Engineer: The target is the HigA2-like helix-turn-helix domain-containing protein from Pseudomonas.

Target sequence: MINAETSSGNVYADLGLADADTMQAKARVVATMLQIIEELRLSFDCTARLAGIPEDELKAILAGQFRSHPLSALERIQKEIQQCTET

Starting minibinder: GEEAEEAIAELIDMLQIVLLRIINARKRGKPPNSPDFKDAISALIEALKALSGVMDPKLKKRLKDELRFVAELYGRDEDFLKRIDKI

Folding the sequences together gives this model.
Amino acid sequence: MINAETSSGNVYADLGLADADTMQAKARVVATMLQIIEELRLSFDCTARLAGIPEDELKAILAGQFRSHPLSALERIQKEIQQCTET
Amino acid sequence: GEEAEEAIAELIDMLQIVLLRIINARKRGKPPNSPDFKDAISALIEALKALSGVMDPKLKKRLKDELRFVAELYGRDEDFLKRIDKI
Repeated sequence: MINAETSSGNVYADLGLADADTMQAKARVVATMLQIIEELRLSFDCTARLAGIPEDELKAILAGQFRSHPLSALERIQKEIQQCTET
Repeated sequence: GEEAEEAIAELIDMLQIVLLRIINARKRGKPPNSPDFKDAISALIEALKALSGVMDPKLKKRLKDELRFVAELYGRDEDFLKRIDKI
């Protein structure tokens, strides 16, 4: 029944949500954080210290609790994590 | 109620994250065979199943379709597809 055309790649847009582009941008940032963590096998404790936030806050963001965070705040966290891995 | 709405929102956010990560892995020419993808997809299936009784039927159908798309991109894991269909 399901074919390759059932998703646009933006679940928020597929659901008709008003802020779909902003929410997808936030999700993309969080997905990038998870990719960095996986590729470098970082612990959540180490990642939280790199980003300058509490470990519980990092875990919540990575578990889908990022709606209340401004996009710029999420981008800063990603940048801190990525910047340390480039040195 | 309110707790269910929050859990549904978190499910949508996590679904979007996993979808983006799998799309990115496929663009890089790598099969998404990380244990993290397998565990993440399983968690999404169980969360959707747990919340399906309190979802609008149209929302449930859309999320099943999105999750089925994720499972197909993962590599058409027949166990995932069967579990999704049972929701």

Analyst: All structures and outcomes here are computed, and none is measured in an experiment.

Engineer: What does D65W+E72H do to the starting binder?

Analyst: Predicted affinity is about the same, so the start remains the best design so far. On binder helix 3, W65 lies against target A4, E5 and T6 and hydrogen-bonds to the backbone there, while H72 finds no lasting partner. The added contact brings no net gain.

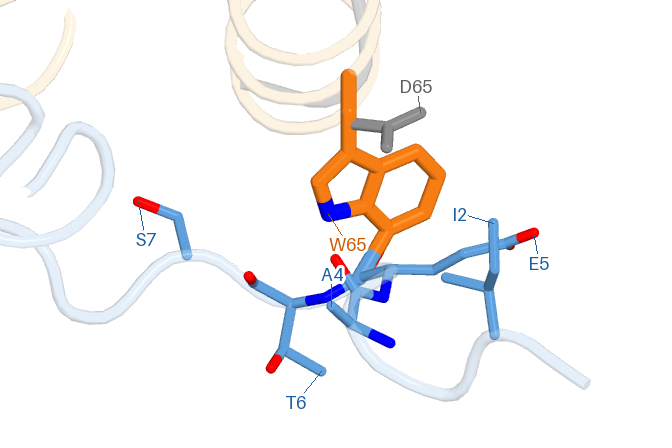
D65W near target A4, E5 and T6, with the old side chain gray, the new one orange and target residues blue. In every panel, a dashed line is a polar contact in that particular model; the description keeps to bonds found in a majority of the models.

Engineer: And S34H+D36H?

Analyst: The pair is predicted to be harmless, without helping, and is set aside. Binder loop position 34 makes no stable contact either way. On helix 2, H36 rests against target E38, replacing an aspartate that sat near that like charge.

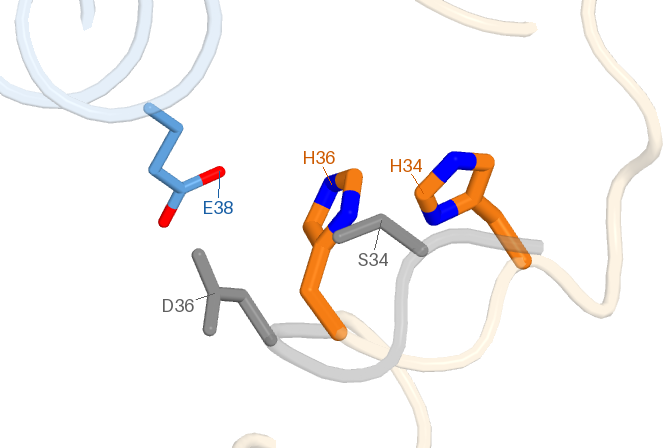
S34H+D36H, with target E38.

Engineer: What about E66M+R68K, on helix 3?

Analyst: It is level by the score and is not kept. Binder M66 sheds the like charge near target D14 and reaches target L15, but gives up a hydrogen bond to target S7. Binder K68 loses the arginine's contact with target I2. Gains and losses may cancel.

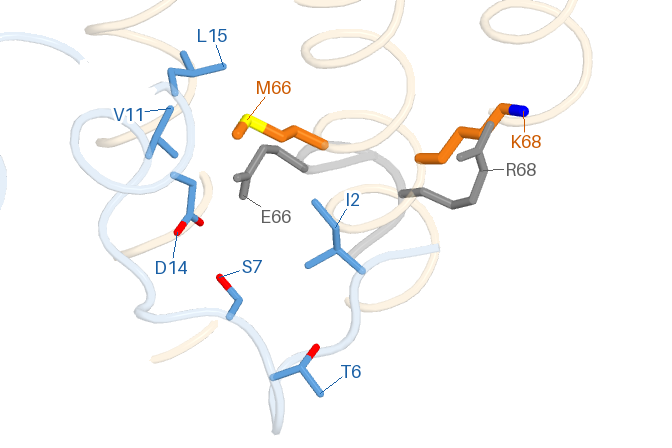
E66M+R68K, with target I2, S7, V11, D14 and L15.

Engineer: How does R21A+R28L fare?

Analyst: Predicted affinity falls, so both arginines stay. On binder helix 1, R21 lies along target A31 and L34 and forms a salt bridge with target E38, while binder R28 pairs with target E39. The replacements hardly reach the target. Losing those charge pairs is the likely cost, though neither substitution is assessed alone.

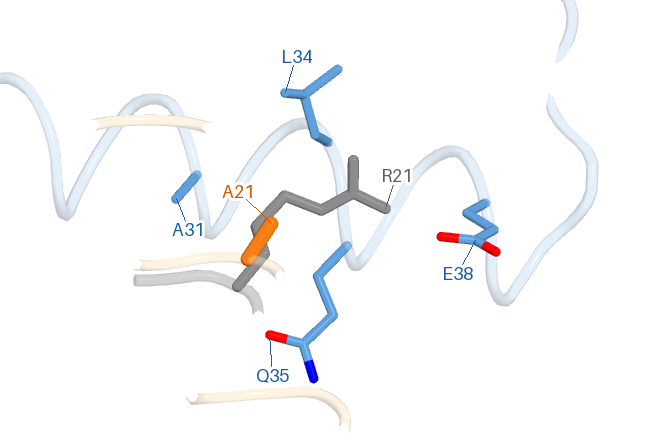
R21A, with target A31, L34, Q35 and E38.

Engineer: What happens with N24S+F69E?

Analyst: The prediction hardly moves, and the start stands. Binder position 24 only grazes target Q35 either way. Binder E69 still touches target S7, trading the ring's contact with target A4 for a hydrogen bond to target T6.

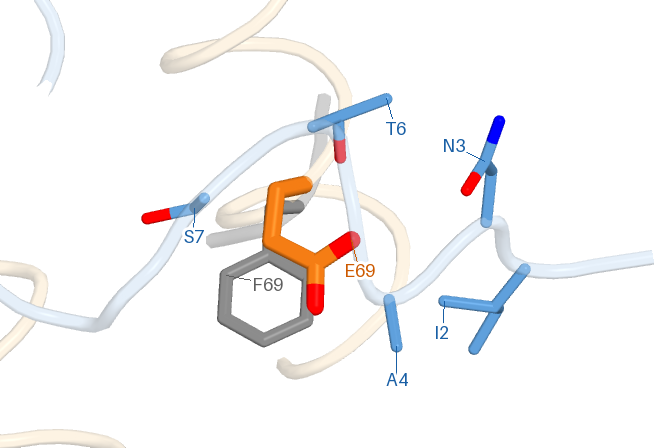
F69E, with target A4, T6 and S7.

Engineer: And A9E, on helix 1?

Analyst: Predicted affinity holds steady, so it is not adopted here. Like the alanine, binder E9 touches target R67, but it forms no salt bridge despite the opposite charges.

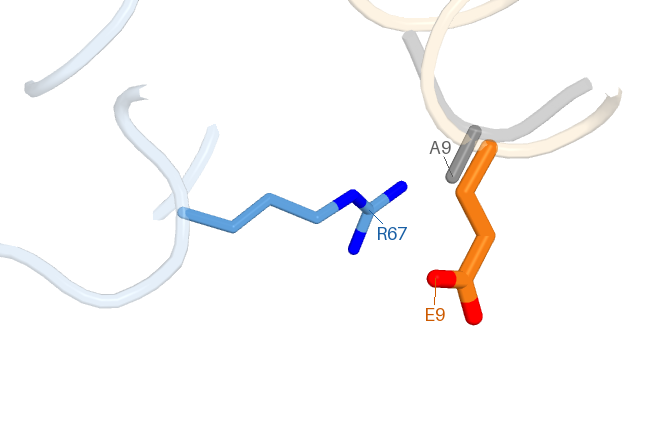
A9E beside target R67.

Engineer: What does D36V do?

Analyst: This design is predicted to bind more tightly and becomes the best design so far. Binder V36 sits against target E38 without the aspartate's like charge. Elsewhere, binder N24 gains a hydrogen bond to target Q35, while binder A9 and D13 lose hold of target R67. Charge relief may contribute, but the H36 design also removes that charge without gain, so valine's compact, nonpolar shape may matter too.

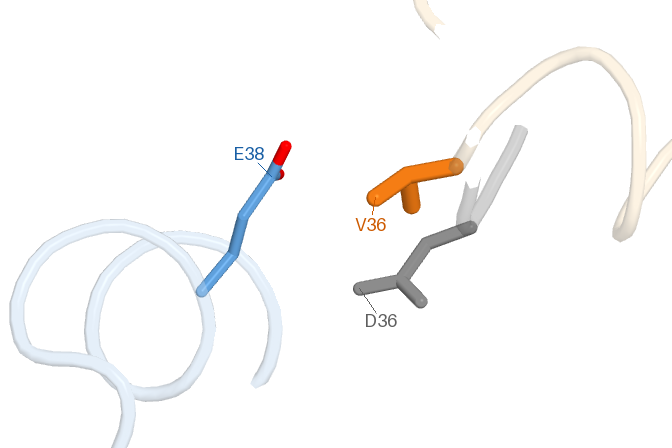
D36V beside target E38.

Engineer: With V36 in place, what about D13N?

Analyst: Predicted affinity rises, and N13 is carried forward. This helix 1 residue keeps its hydrogen bond to target Y12 and adds one to the backbone of target G64. An amide can donate a hydrogen bond where a charged aspartate cannot, which plausibly explains the gain. The aspartate's salt bridge to target R67 is already absent in the V36 design.

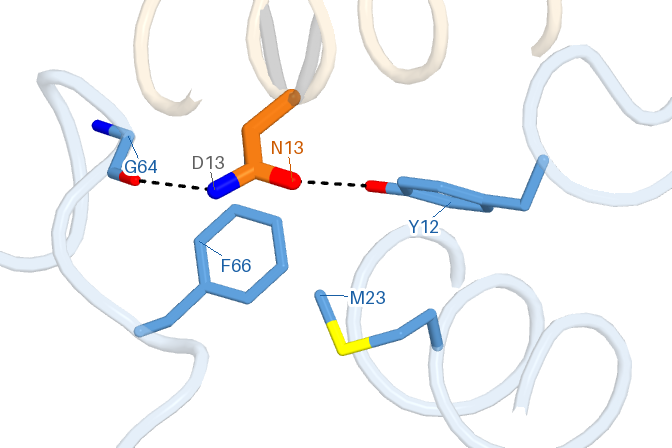
D13N among target Y12, G64 and F66.

Engineer: And A9E+D65N on that design?

Analyst: It ties with the best design so far, and neither substitution is kept. Binder E9 now forms a salt bridge with target R67, while binder N65 loses a faint contact with target E5. The bridge brings no evident benefit in this pairing.

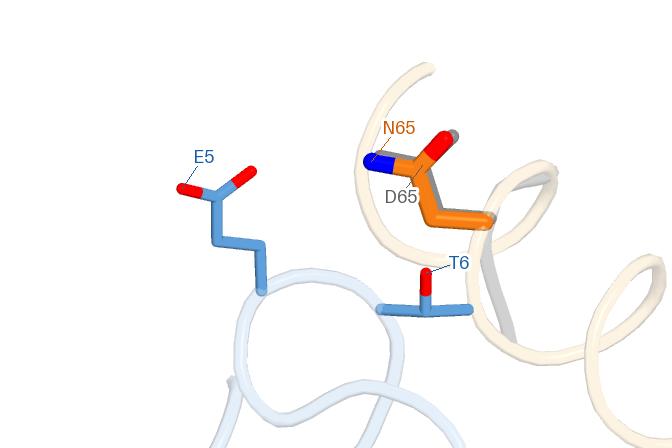
D65N near target E5 and T6.

Engineer: How about E10R, on helix 1?

Analyst: The charge reversal is predicted to be neutral and is left out. Binder R10 still leans on target Q65 but lacks the glutamate's hydrogen bond, which suggests that bond is dispensable.

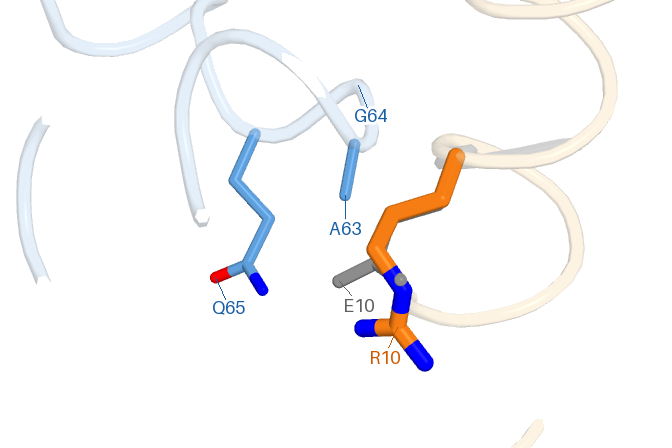
E10R, with target A63, G64 and Q65.

Engineer: What comes of A9E+L19M?

Analyst: It is superior by the score, and both substitutions join the best design so far. Binder E9 lies against target R67 and forms a salt bridge with it. Further along helix 1, M19 keeps the leucine's contact with target G9 and extends to target V11, a reach that suits a flexible, nonpolar chain. The earlier E9 designs show no gain, which hints at methionine, but L19M is never assessed alone.

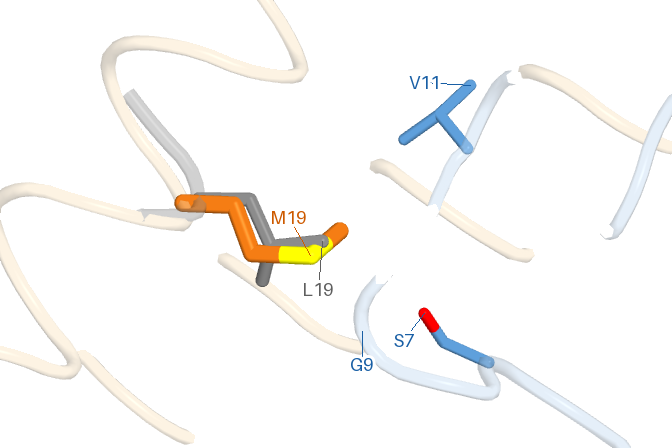
L19M, with target S7, G9 and V11.

Engineer: And K61R?

Analyst: Predicted affinity is essentially unchanged, so lysine stays. Neither side chain at this position on binder helix 3 has lasting contact with the target.

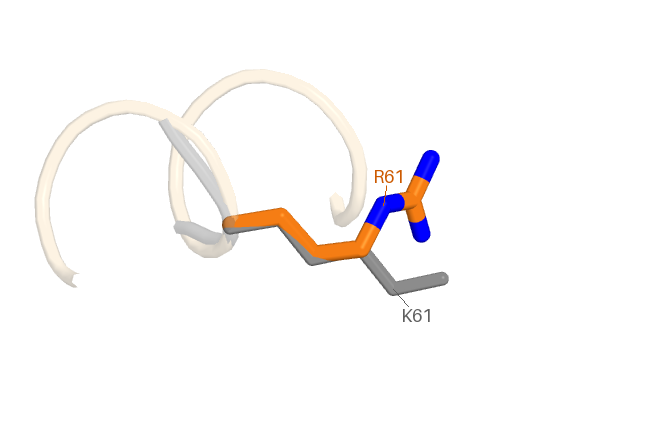
K61R, with no target residue close enough to draw.

Engineer: What does F69Y do?

Analyst: It is predicted to bind about equally well and is not retained. Binder Y69 keeps the contact with target S7 and adds one with target I2. Together with the E69 design, this suggests a tolerant position.

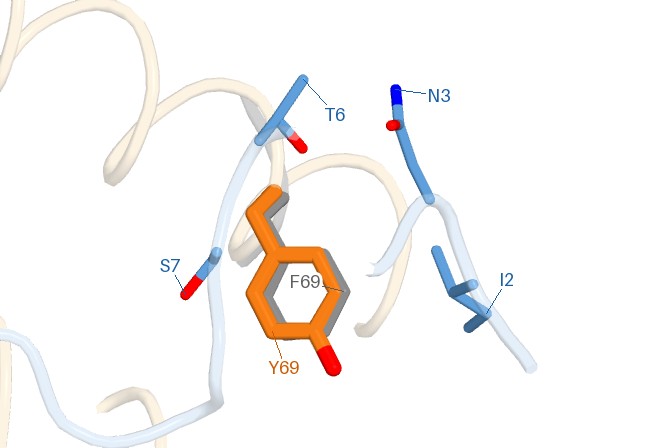
F69Y, with target I2, T6 and S7.

Engineer: What about E66N?

Analyst: The score shows no real difference, so glutamate stays. Binder N66 keeps the hydrogen bond to target S7 and replaces the like-charge encounter with target D14 by a hydrogen bond. That looks favorable, and the contacts don't clearly explain the tie.

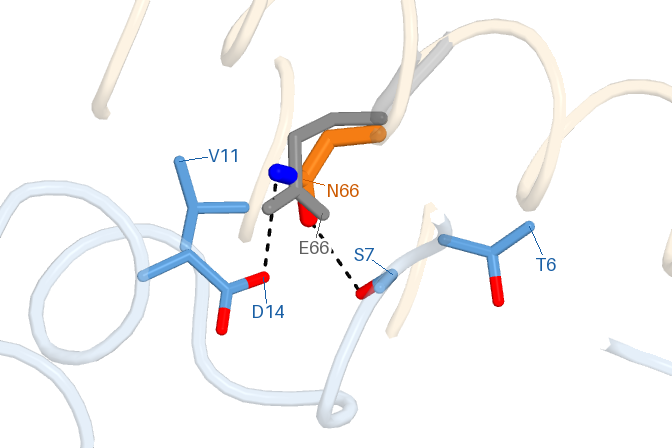
E66N, with target S7, V11 and D14.

Engineer: How does Q16I fare?

Analyst: The design is predicted to bind more weakly and is dropped. On binder helix 1, Q16 hydrogen-bonds to the backbone of target G9 and V11 and nestles among target N10, Y12 and A27. Isoleucine retains contact only with target V11 and Y12. Its side chain cannot hydrogen-bond, which probably accounts for the loss.

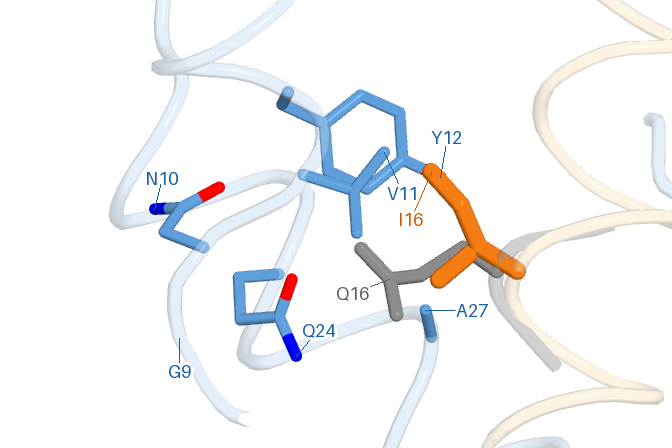
Q16I, with target G9, N10, V11, Y12 and A27.

Engineer: And M19W?

Analyst: That substitution is predicted to be harmful, so methionine stays. Binder W19 touches target G9 but loses target V11. Leucine lacks that contact too, so a slender, flexible chain may fit here better than a branched one or a rigid ring.

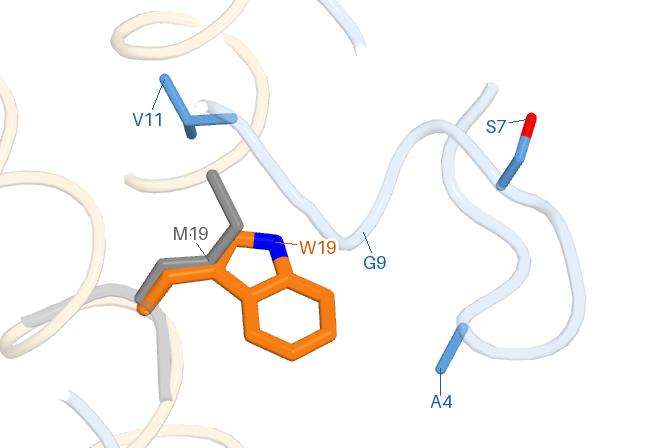
M19W, with target S7, G9 and V11.

Engineer: What happens with E10M?

Analyst: Predicted affinity stays level, and the best design so far stands. Binder M10 loses the hydrogen bond to target Q65 but lies against both that residue and target A63. As with arginine, the exchange is tolerated.

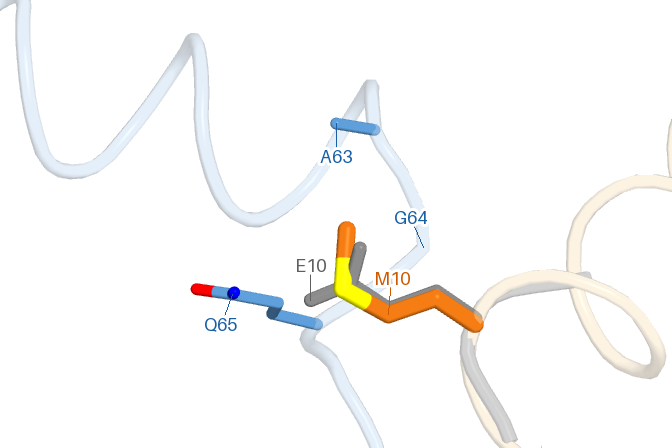
E10M, with target A63, G64 and Q65.

Engineer: And E10Q+L20K?

Analyst: It is inferior by the score and is discarded. Binder Q10 leaves target Q65 and hydrogen-bonds to the backbone of target A63. Binder K20 keeps the leucine's contacts with target A27 and R28 and adds target Q24, but brings a positive charge near that arginine. Meanwhile, binder Q16 loses its backbone hydrogen bonds. Lysine is the likelier cause, given the tolerance at position 10, but the two substitutions are not separated.

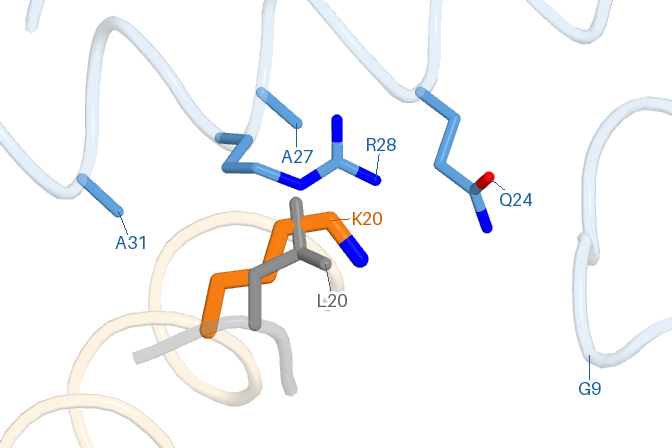
L20K, with target Q24, A27 and R28.

Engineer: Which design is best overall?

Analyst: The one carrying A9E+D13N+L19M+D36V. It is predicted to bind far more tightly than the start, and its modelled interface is confident.

Final sequence: GEEAEEAIEELINMLQIVMLRIINARKRGKPPNSPVFKDAISALIEALKALSGVMDPKLKKRLKDELRFVAELYGRDEDFLKRIDKI

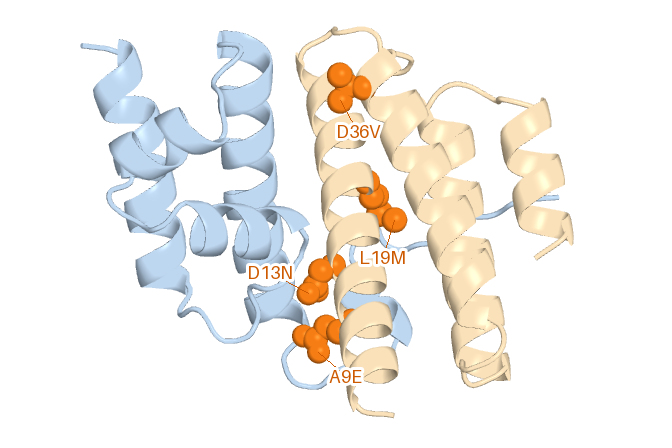
The final complex, with the target pale blue, the binder pale orange and the side chains that differ from the start as orange spheres.

Engineer: What does this target want from a binder?

Analyst: The predictions favor an interface carried mainly by binder helix 1. They favor amides at binder positions 13 and 16, hydrogen-bonding to the target backbone at G64 and at G9 and V11, respectively. Nonpolar side chains surround them: binder M19 reaches target V11 and L20 meets target A27, while binder I12, M14 and I17 make modelled contacts but are never varied.

Charge is best complemented, with binder R21 and R28 facing target E38 and E39, and neutral V36 beside target E38. Binder E9 pairs with target R67, though it shows no benefit alone. Binder positions 10, 61, 65, 66 and 69 tolerate the substitutions tried, with no predicted gain.

The predictions argue against isoleucine at binder position 16, tryptophan at 19, aspartate at 13 or 36, removing arginines 21 and 28 together and, less certainly, lysine at 20.